# Nanobody designs against a putative quinol monooxygenase

A phenylalanine sits on a strand of the target, just beyond a loop made of alanines and prolines. Together with a neighbouring helix, it forms the largely nonpolar site where the starting nanobody is modelled to dock. The target is a putative quinol monooxygenase from Actinomycetes.

Target sequence: MRIVHGGITVDPAHVAEVEAQGAAFQKLCLEETGCVEYQLSWKLGEAENLRLLEVWTTAADHEAHKEQAHTQAWTTFISGAAAAPPKFAQYDDVE

Starting nanobody (VHH): EVQLVESGGGTVQPGGSLRLSCEVSGTDTSLAFLGWDRQAPGKQRELVATIGPGGYPKYADSVKGRFAISRDKDKNTVYLEMNNLKPEDTAVYYCDVNRFSWALGTSYESWGQGTQVTVSS

Predicted structure:
Amino acid sequence: MRIVHGGITVDPAHVAEVEAQGAAFQKLCLEETGCVEYQLSWKLGEAENLRLLEVWTTAADHEAHKEQAHTQAWTTFISGAAAAPPKFAQYDDVE
Amino acid sequence: EVQLVESGGGTVQPGGSLRLSCEVSGTDTSLAFLGWDRQAPGKQRELVATIGPGGYPKYADSVKGRFAISRDKDKNTVYLEMNNLKPEDTAVYYCDVNRFSWALGTSYESWGQGTQVTVSS
């Protein structure tokens, strides 16, 4: 399995839109082949800190996810709502 | 191939103002994060300000209310307006670009050669 974890801090003025668009994006990701988990969450105590957890059956399924139209649209949207790039960690071959 | 050229540095008295500019070339900045770091003699490099592709800024606590970061509509030029300058703002100021894509999960950061800012009487 491949696991991806991380987060991004968003503009407080965009939190409601980020939540709505993130929920729609998350639902589409969960419909992809090999998606075991795709969860966006707000960090307790940091209301604009959006956390991400992804679990993919294979590395290839995760790579295919990066090519999806909804992933590209989300990338454009979320970058526009932030001042700094996110930090992600990727773990391969998780048993 | 990525080039960042800073300008606008100089020497000013305490309470003075400067405007730094940085022109970024050799890469697409439409989804890039732009920023300014600084390094004073004998100190570690520190983040001063960043601005995202949507124009949302963030500042170090030490410069909030005195500095303003902005970027051009074409997103290739970033500015730092520095007001009410203090001797502790004396440093070399570096422009930086961070190219990140959520889809790729990776980032690439580049910075310029720096421009000197000196605040002294």
């Amino acid at each position: 399995m491949r696991i991806v974890h991380g987060g991004i801090t968003v503009d407080p003025a965009h939190v409601a839109e980020v939540e709505a668009q993130g929920a729609a994006f998350q639902k589409l990701c969960l419909e992809e082949t090999g998606c075991v988990e795709y969860q966006l969450s707000w960090k307790l105590g940091e209301a604009e800190n959006l956390r991400l957890l992804e679990v993919w059956t294979t590395a290839a399924d995760h790579e295919a996810h990066k090519e999806q139209a909804h992933t590209q649209a989300w990338t454009t949207f979320i970058s526009g709502a932030a001042a700094a790039p996110p930090k992600f960690a990727q773990y391969d071959d998780v048993e | 191939e990525v080039q960042l050229v800073e300008s606008g540095g100089g020497t000013v008295q305490p309470g003075g103002s400067l405007r730094l500019s940085c022109e970024v070339s050799g890469t697409d900045t439409s989804l890039a994060f732009l920023g300014w770091d600084r390094q004073a003699p004998g100190k570690q490099r520190e983040l001063v300000a960043t601005i995202g592709p949507g124009g949302y800024p963030k500042y170090a606590d030490s410069v909030k209310g005195r500095f303003a970061i902005s970027r051009d509509k074409d997103k290739n030029t970033v500015y730092l307006e520095m007001n009410n300058l203090k001797p502790e703002d004396t440093a070399v100021y570096y422009c930086d670009v961070n190219r990140f894509s959520w889809a790729l999960g990776t980032s690439y950061e580049s910075w310029g050669q720096g421009t000197q800012v000196t605040v002294s009487s």

All structures and binding changes here are computational predictions, not measurements. Numbering runs sequentially along each chain and follows no antibody scheme.

At the start, the binder's CDR1 and CDR2 lie along the target's A82–P85 loop, while CDR3 reaches the phenylalanine, F88. Every edit is to the binder. Each design is built on and compared with the reference, the best design up to that point.

## Design 1: Y56→K

Y56→K is predicted to bind more weakly than the starting design. The CDR2 tyrosine rests against the target's D11, A82 and A83, whereas lysine keeps only D11 and forms no salt bridge with it. Binder T50 also loses its hydrogen bond to the A83 backbone. A flexible, charged chain seems a poor cover for these alanines.

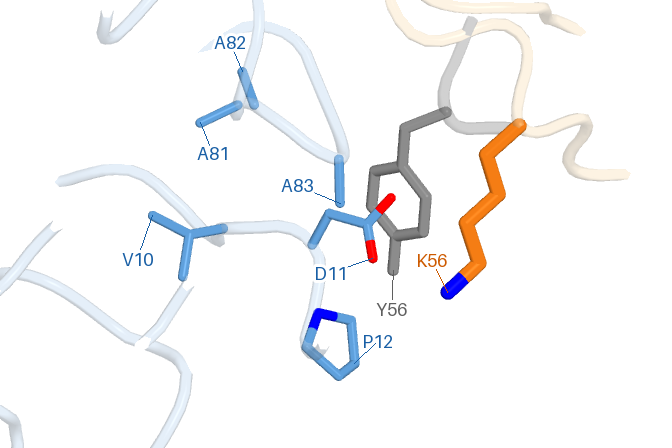
Y56→K beside target D11, A82 and A83, with the old side chain in gray, the new one in orange and target residues in blue. Each close-up shows one of several predicted models, with close polar atoms joined by dashes; the description keeps to bonds found in a majority of the models.

## Design 2: W102→L

With W102→L, the design ranks worse. This CDR3 tryptophan reaches the target's I8, L40, L52, W74, T75, I78 and F88, and hydrogen-bonds to Y38. Leucine retains only T75 and F88. It is probably too small to fill this hydrophobic pocket, and its side chain cannot donate a hydrogen bond.

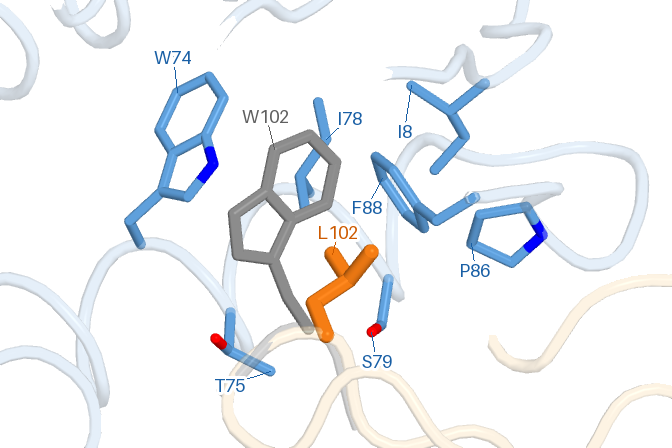
W102→L among target I8, W74, T75, I78 and F88.

## Design 3: P53→L

P53→L weakens predicted binding. The CDR2 proline leans on S79 in the target's helix, but leucine finds no lasting contact, and binder T50 loses its bond to A83. Proline's rigid ring may help hold the loop in shape.

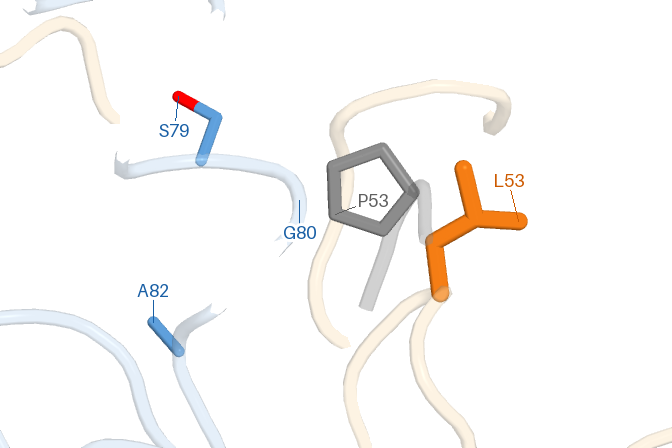
P53→L near target S79, G80 and A82.

## Design 4: G52→Y

G52→Y ranks far worse. The CDR2 glycine only grazes the target's A82 and A83, and with tyrosine there the binder cannot be placed reliably. There are no new contacts to interpret, but lack of room for the ring is a plausible cause.

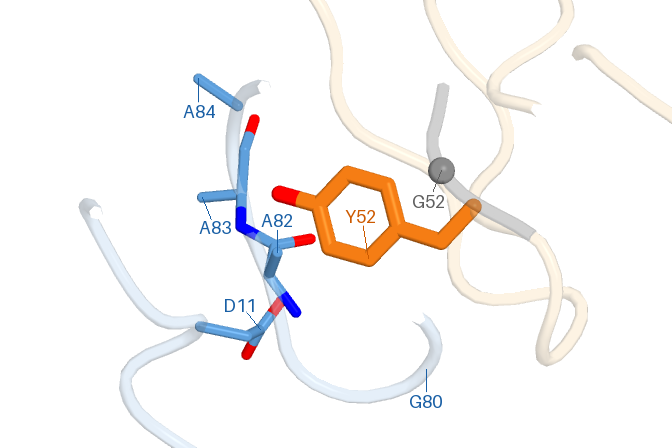
G52→Y next to target A82, A83 and A84.

## Design 5: G105→L

G105→L is predicted to bind more tightly and becomes the reference. Glycine at this CDR3 position just brushes the target's F88, while leucine presses against both F88 and V4, likely burying more nonpolar strand surface. Elsewhere, binder F33 and W102 gain contact with P86 and W102 hydrogen-bonds to S79, although binder L31 loses T76.

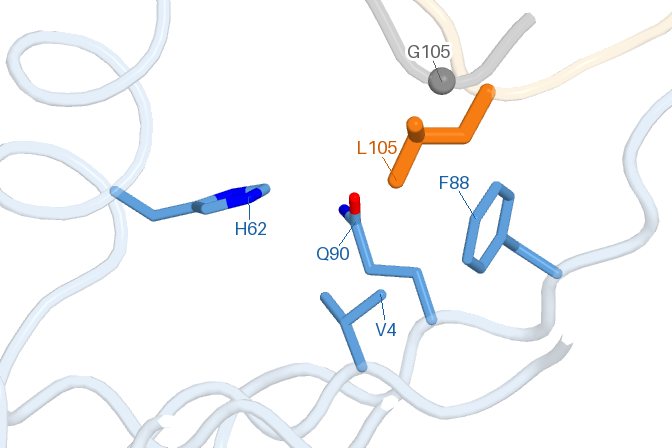
G105→L with target V4, H62, F88 and Q90.

## Design 6: F100→M

F100→M ranks worse than the new reference. The CDR3 phenylalanine lies against the target's P86 and F88. Methionine keeps both and adds P85, so its own contacts do not explain the result. A flat ring may fit this surface better, or support binder W102, which now trades its hydrogen bond to S79 for one to Y38.

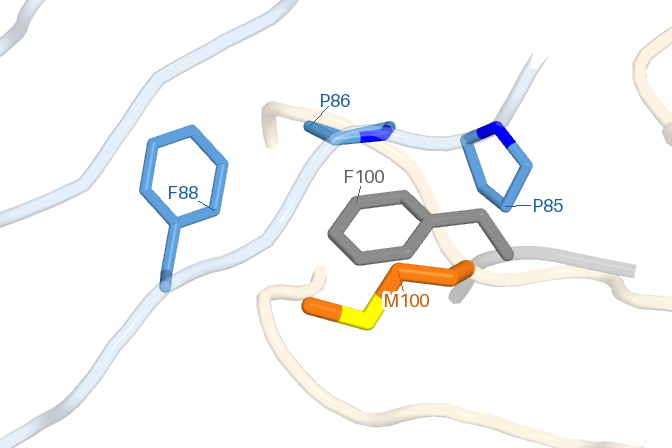
F100→M against target P85, P86 and F88.

## Design 7: T50→W

Predicted binding weakens with T50→W. In the reference, this CDR2 threonine only skims the target's A83 and A84. Tryptophan hydrogen-bonds to the A83 backbone and contacts A84 and P85, but the binder shifts, parting its Y56 from target H14 and its F33 from P86. Accommodating the large ring apparently costs more than it returns.

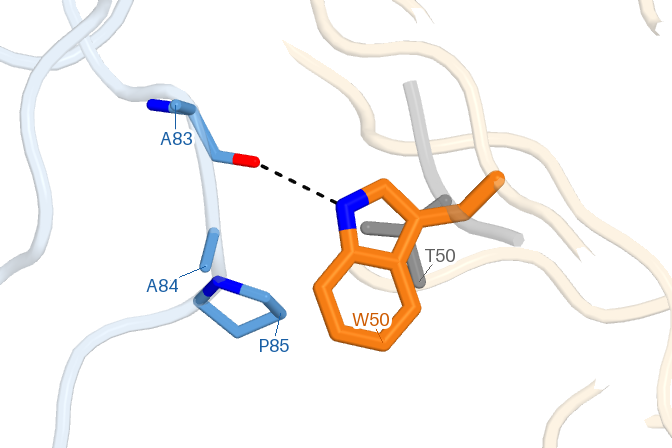
T50→W beside target A83, A84 and P85.

## Design 8: G52→A

G52→A also ranks worse. Like glycine, alanine hardly meets the target's A82 and A83, yet the binder moves and loses the same H14 and P86 contacts as in design 7. Together with the tyrosine result, this suggests that position 52 needs glycine, for either its small size or its backbone freedom.

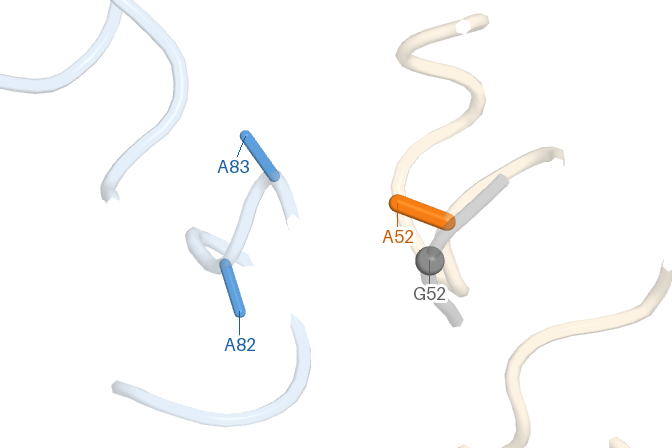
G52→A near target A82 and A83.

## Design 9: G54→R/P57→Q/F100→H

The combination G54→R/P57→Q/F100→H is predicted to bind far more weakly. In CDR2, G54 only brushes the target's G80, whereas arginine contacts it, hydrogen-bonds to H14 and forms a salt bridge with E17. Q57 loses the proline's faint touch on A83. In CDR3, H100 keeps P86 but exchanges F88 for S79, and the whole binder shifts. The new polar bonds evidently do not compensate, though no single edit can be blamed.

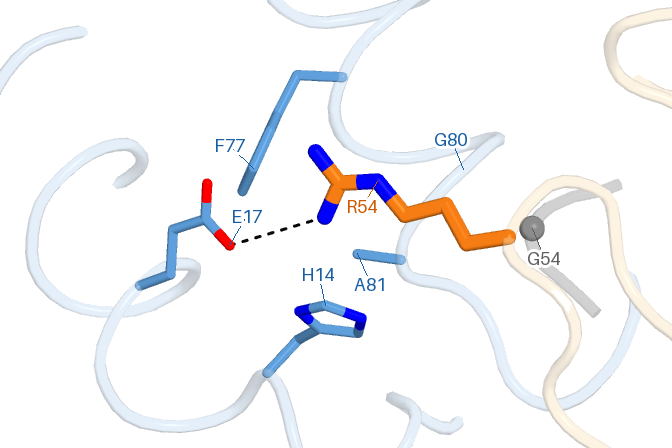
G54→R near target H14, E17 and G80.

## Design 10: T50→L/Y56→H/W102→E

T50→L/Y56→H/W102→E ranks far worse, and the model finds no dependable way to dock it. In the reference, binder T50 skims target A83 and A84, Y56 hydrogen-bonds to H14, and W102 sits among T75, I78, P86 and F88. A carboxylate in that nonpolar setting is a likely liability, but these edits cannot be separated.

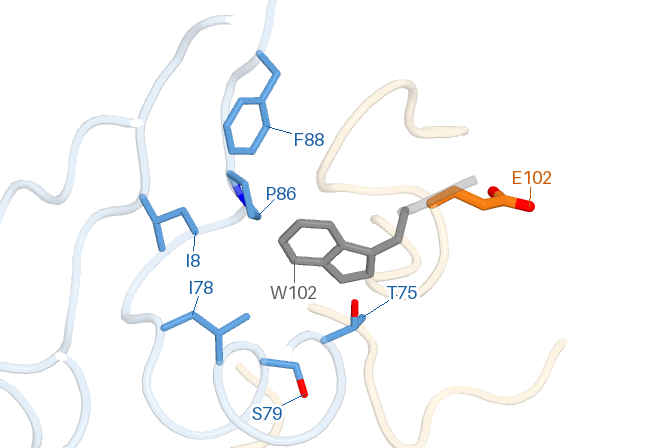
W102→E with target I8, T75, I78 and F88.

## Design 11: S107→N

S107→N ranks better and joins L105 in the reference. The CDR3 serine makes only glancing contact with the target's P85 and P86, while asparagine hydrogen-bonds to the P86 backbone. Its longer side chain probably brings a donor within reach of the carbonyl, with no other notable change at the interface.

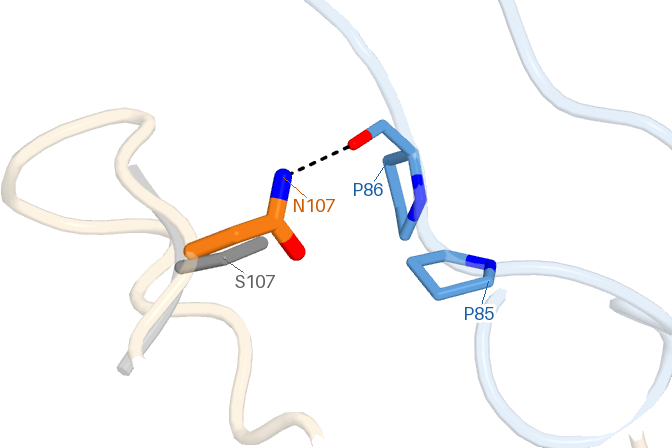
S107→N beside target P85 and P86.

## Design 12: F33→M

With F33→M, predicted binding is weaker. The CDR1 phenylalanine spans the target's loop from A82 to P86, but methionine stops at P85. The binder shifts, and its Y56 lets go of H14. A flexible chain may seat this loop less well than a ring does.

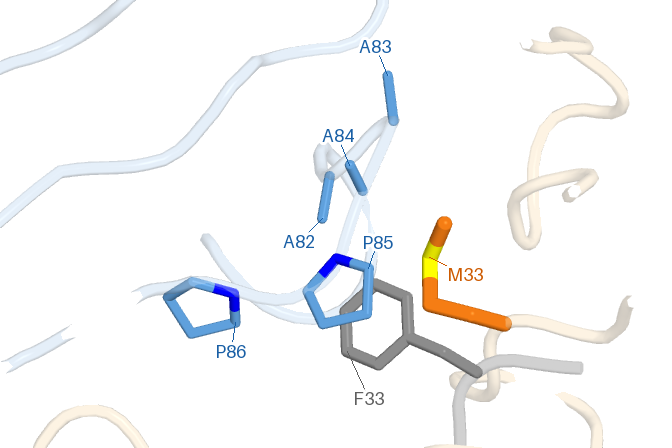
F33→M along the target's A82–P86 loop.

## Design 13: F33→L/T50→G/Y56→S

F33→L/T50→G/Y56→S ranks about level with the reference and is not carried forward. L33 covers the target's A82–P85 but misses P86, and G50 gives up the threonine's contact with A84. S56 replaces the tyrosine's contacts around H14 with backbone and side-chain hydrogen bonds to D11, and the binder shifts. Gains and losses may cancel, but aromatic rings at 33 and 56 are evidently dispensable in this combination.

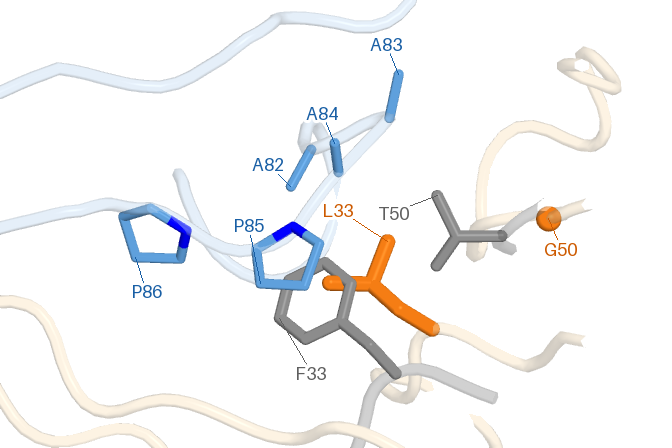
F33→L and T50→G along the target's A82–P86 loop.

## Design 14: G54→S/N98→I/L104→R

Tighter binding is predicted for G54→S/N98→I/L104→R, and all three edits enter the reference. G54 only skirts the target's S79 and G80, whereas serine touches D11 and hydrogen-bonds to it. In CDR3, I98 meets P85 as asparagine did, now with a nonpolar side chain. Neither leucine nor arginine at 104 holds a target contact. Binder Y56 gains P12 and loses its bond to H14. The D11 bond and the better match to proline are both plausible contributors, but neither is isolated.

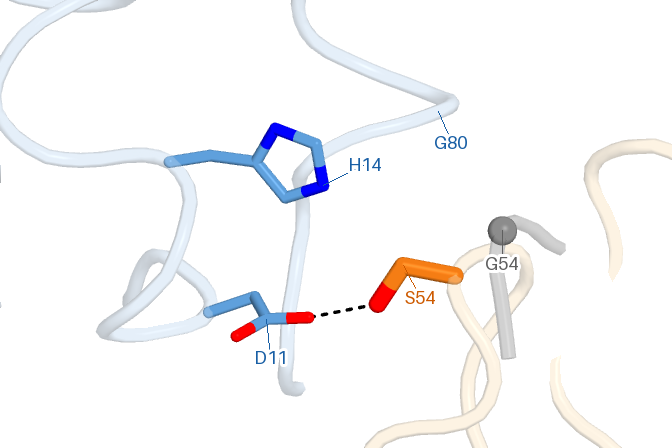
G54→S near target D11, H14 and G80.

## Design 15: S54→R/I98→L/N107→G

S54→R/I98→L/N107→G ranks far worse. R54 lies against the target's G80 without serine's bond to D11, L98 keeps isoleucine's contact with P85, and G107 cannot make asparagine's bond to P86. Losing these hydrogen bonds on opposite sides of the site could explain the drop, although the share of each edit is unknown.

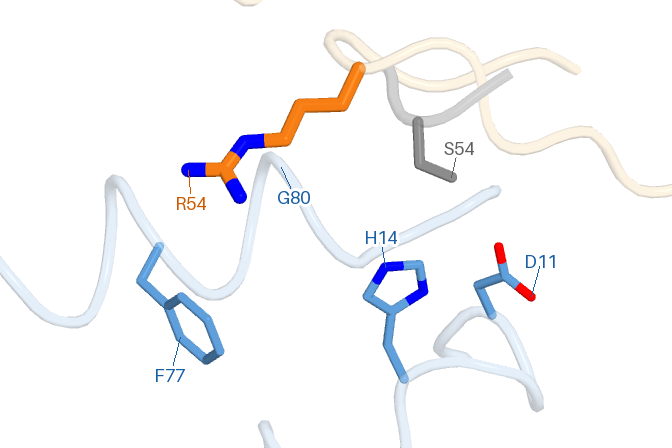
S54→R with target D11, H14 and G80.

## Design 16: E109→R

E109→R is predicted to bind more weakly. Neither side chain at this CDR3 position has a lasting target contact, so the effect appears indirect. Binder F100 moves from the target's F88 toward I8, I78 and S79, while W102 and A103 lose their hydrogen bonds to S79 and K66. Reversing the charge may reshape CDR3.

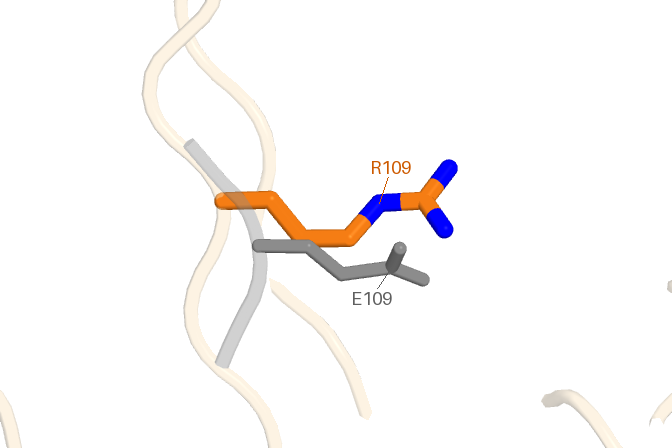
E109→R, with no target residue close enough to be drawn.

## The best design

Design 14 is the best overall. It carries G54→S/N98→I/L104→R/G105→L/S107→N and ranks far better than the start, with a confidently predicted interface.

Final sequence: EVQLVESGGGTVQPGGSLRLSCEVSGTDTSLAFLGWDRQAPGKQRELVATIGPSGYPKYADSVKGRFAISRDKDKNTVYLEMNNLKPEDTAVYYCDVIRFSWARLTNYESWGQGTQVTVSS

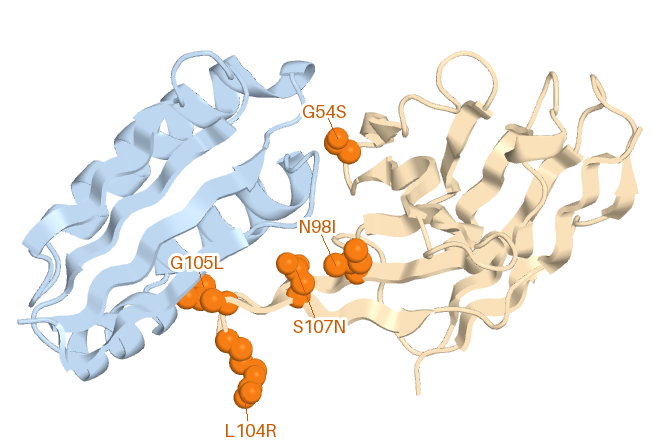
The whole final complex, with the target in pale blue, the binder in pale orange and side chains that differ from the start as orange spheres.

## What this target wants

The predictions favor hydrophobic coverage of the target's F88 and its surroundings by CDR3. Binder W102 supplies a large ring against I8, T75, I78 and F88, phenylalanine at 100 covers P86 and F88, and leucine at 105 extends the patch to V4. The target's A82–P85 loop suits nonpolar partners too: binder F33, with I98 at P85. Leucine at 33 is tolerated in one combination.

Around this core, the predictions favor short, neutral hydrogen-bonding side chains. Binder N107 reaches the P86 backbone, a gain seen on its own. Binder S54 reaches D11, though its support, like that for I98 and R104, comes only from combined edits. CDR2 fares best with G52, P53 and a small residue at 50. Y56 works beside target D11, and serine there is tolerated alongside other edits.

The edits to avoid are any enlargement of G52, tryptophan at 50, lysine at 56, methionine at 33 or 100, leucine at 53 or 102, and charge reversal at 109. Arginine at 54 is suspect, since both combinations containing it rank far worse. Added contacts are most promising when the rest of the binder stays seated, and even a residue that never touches the target can change predicted binding.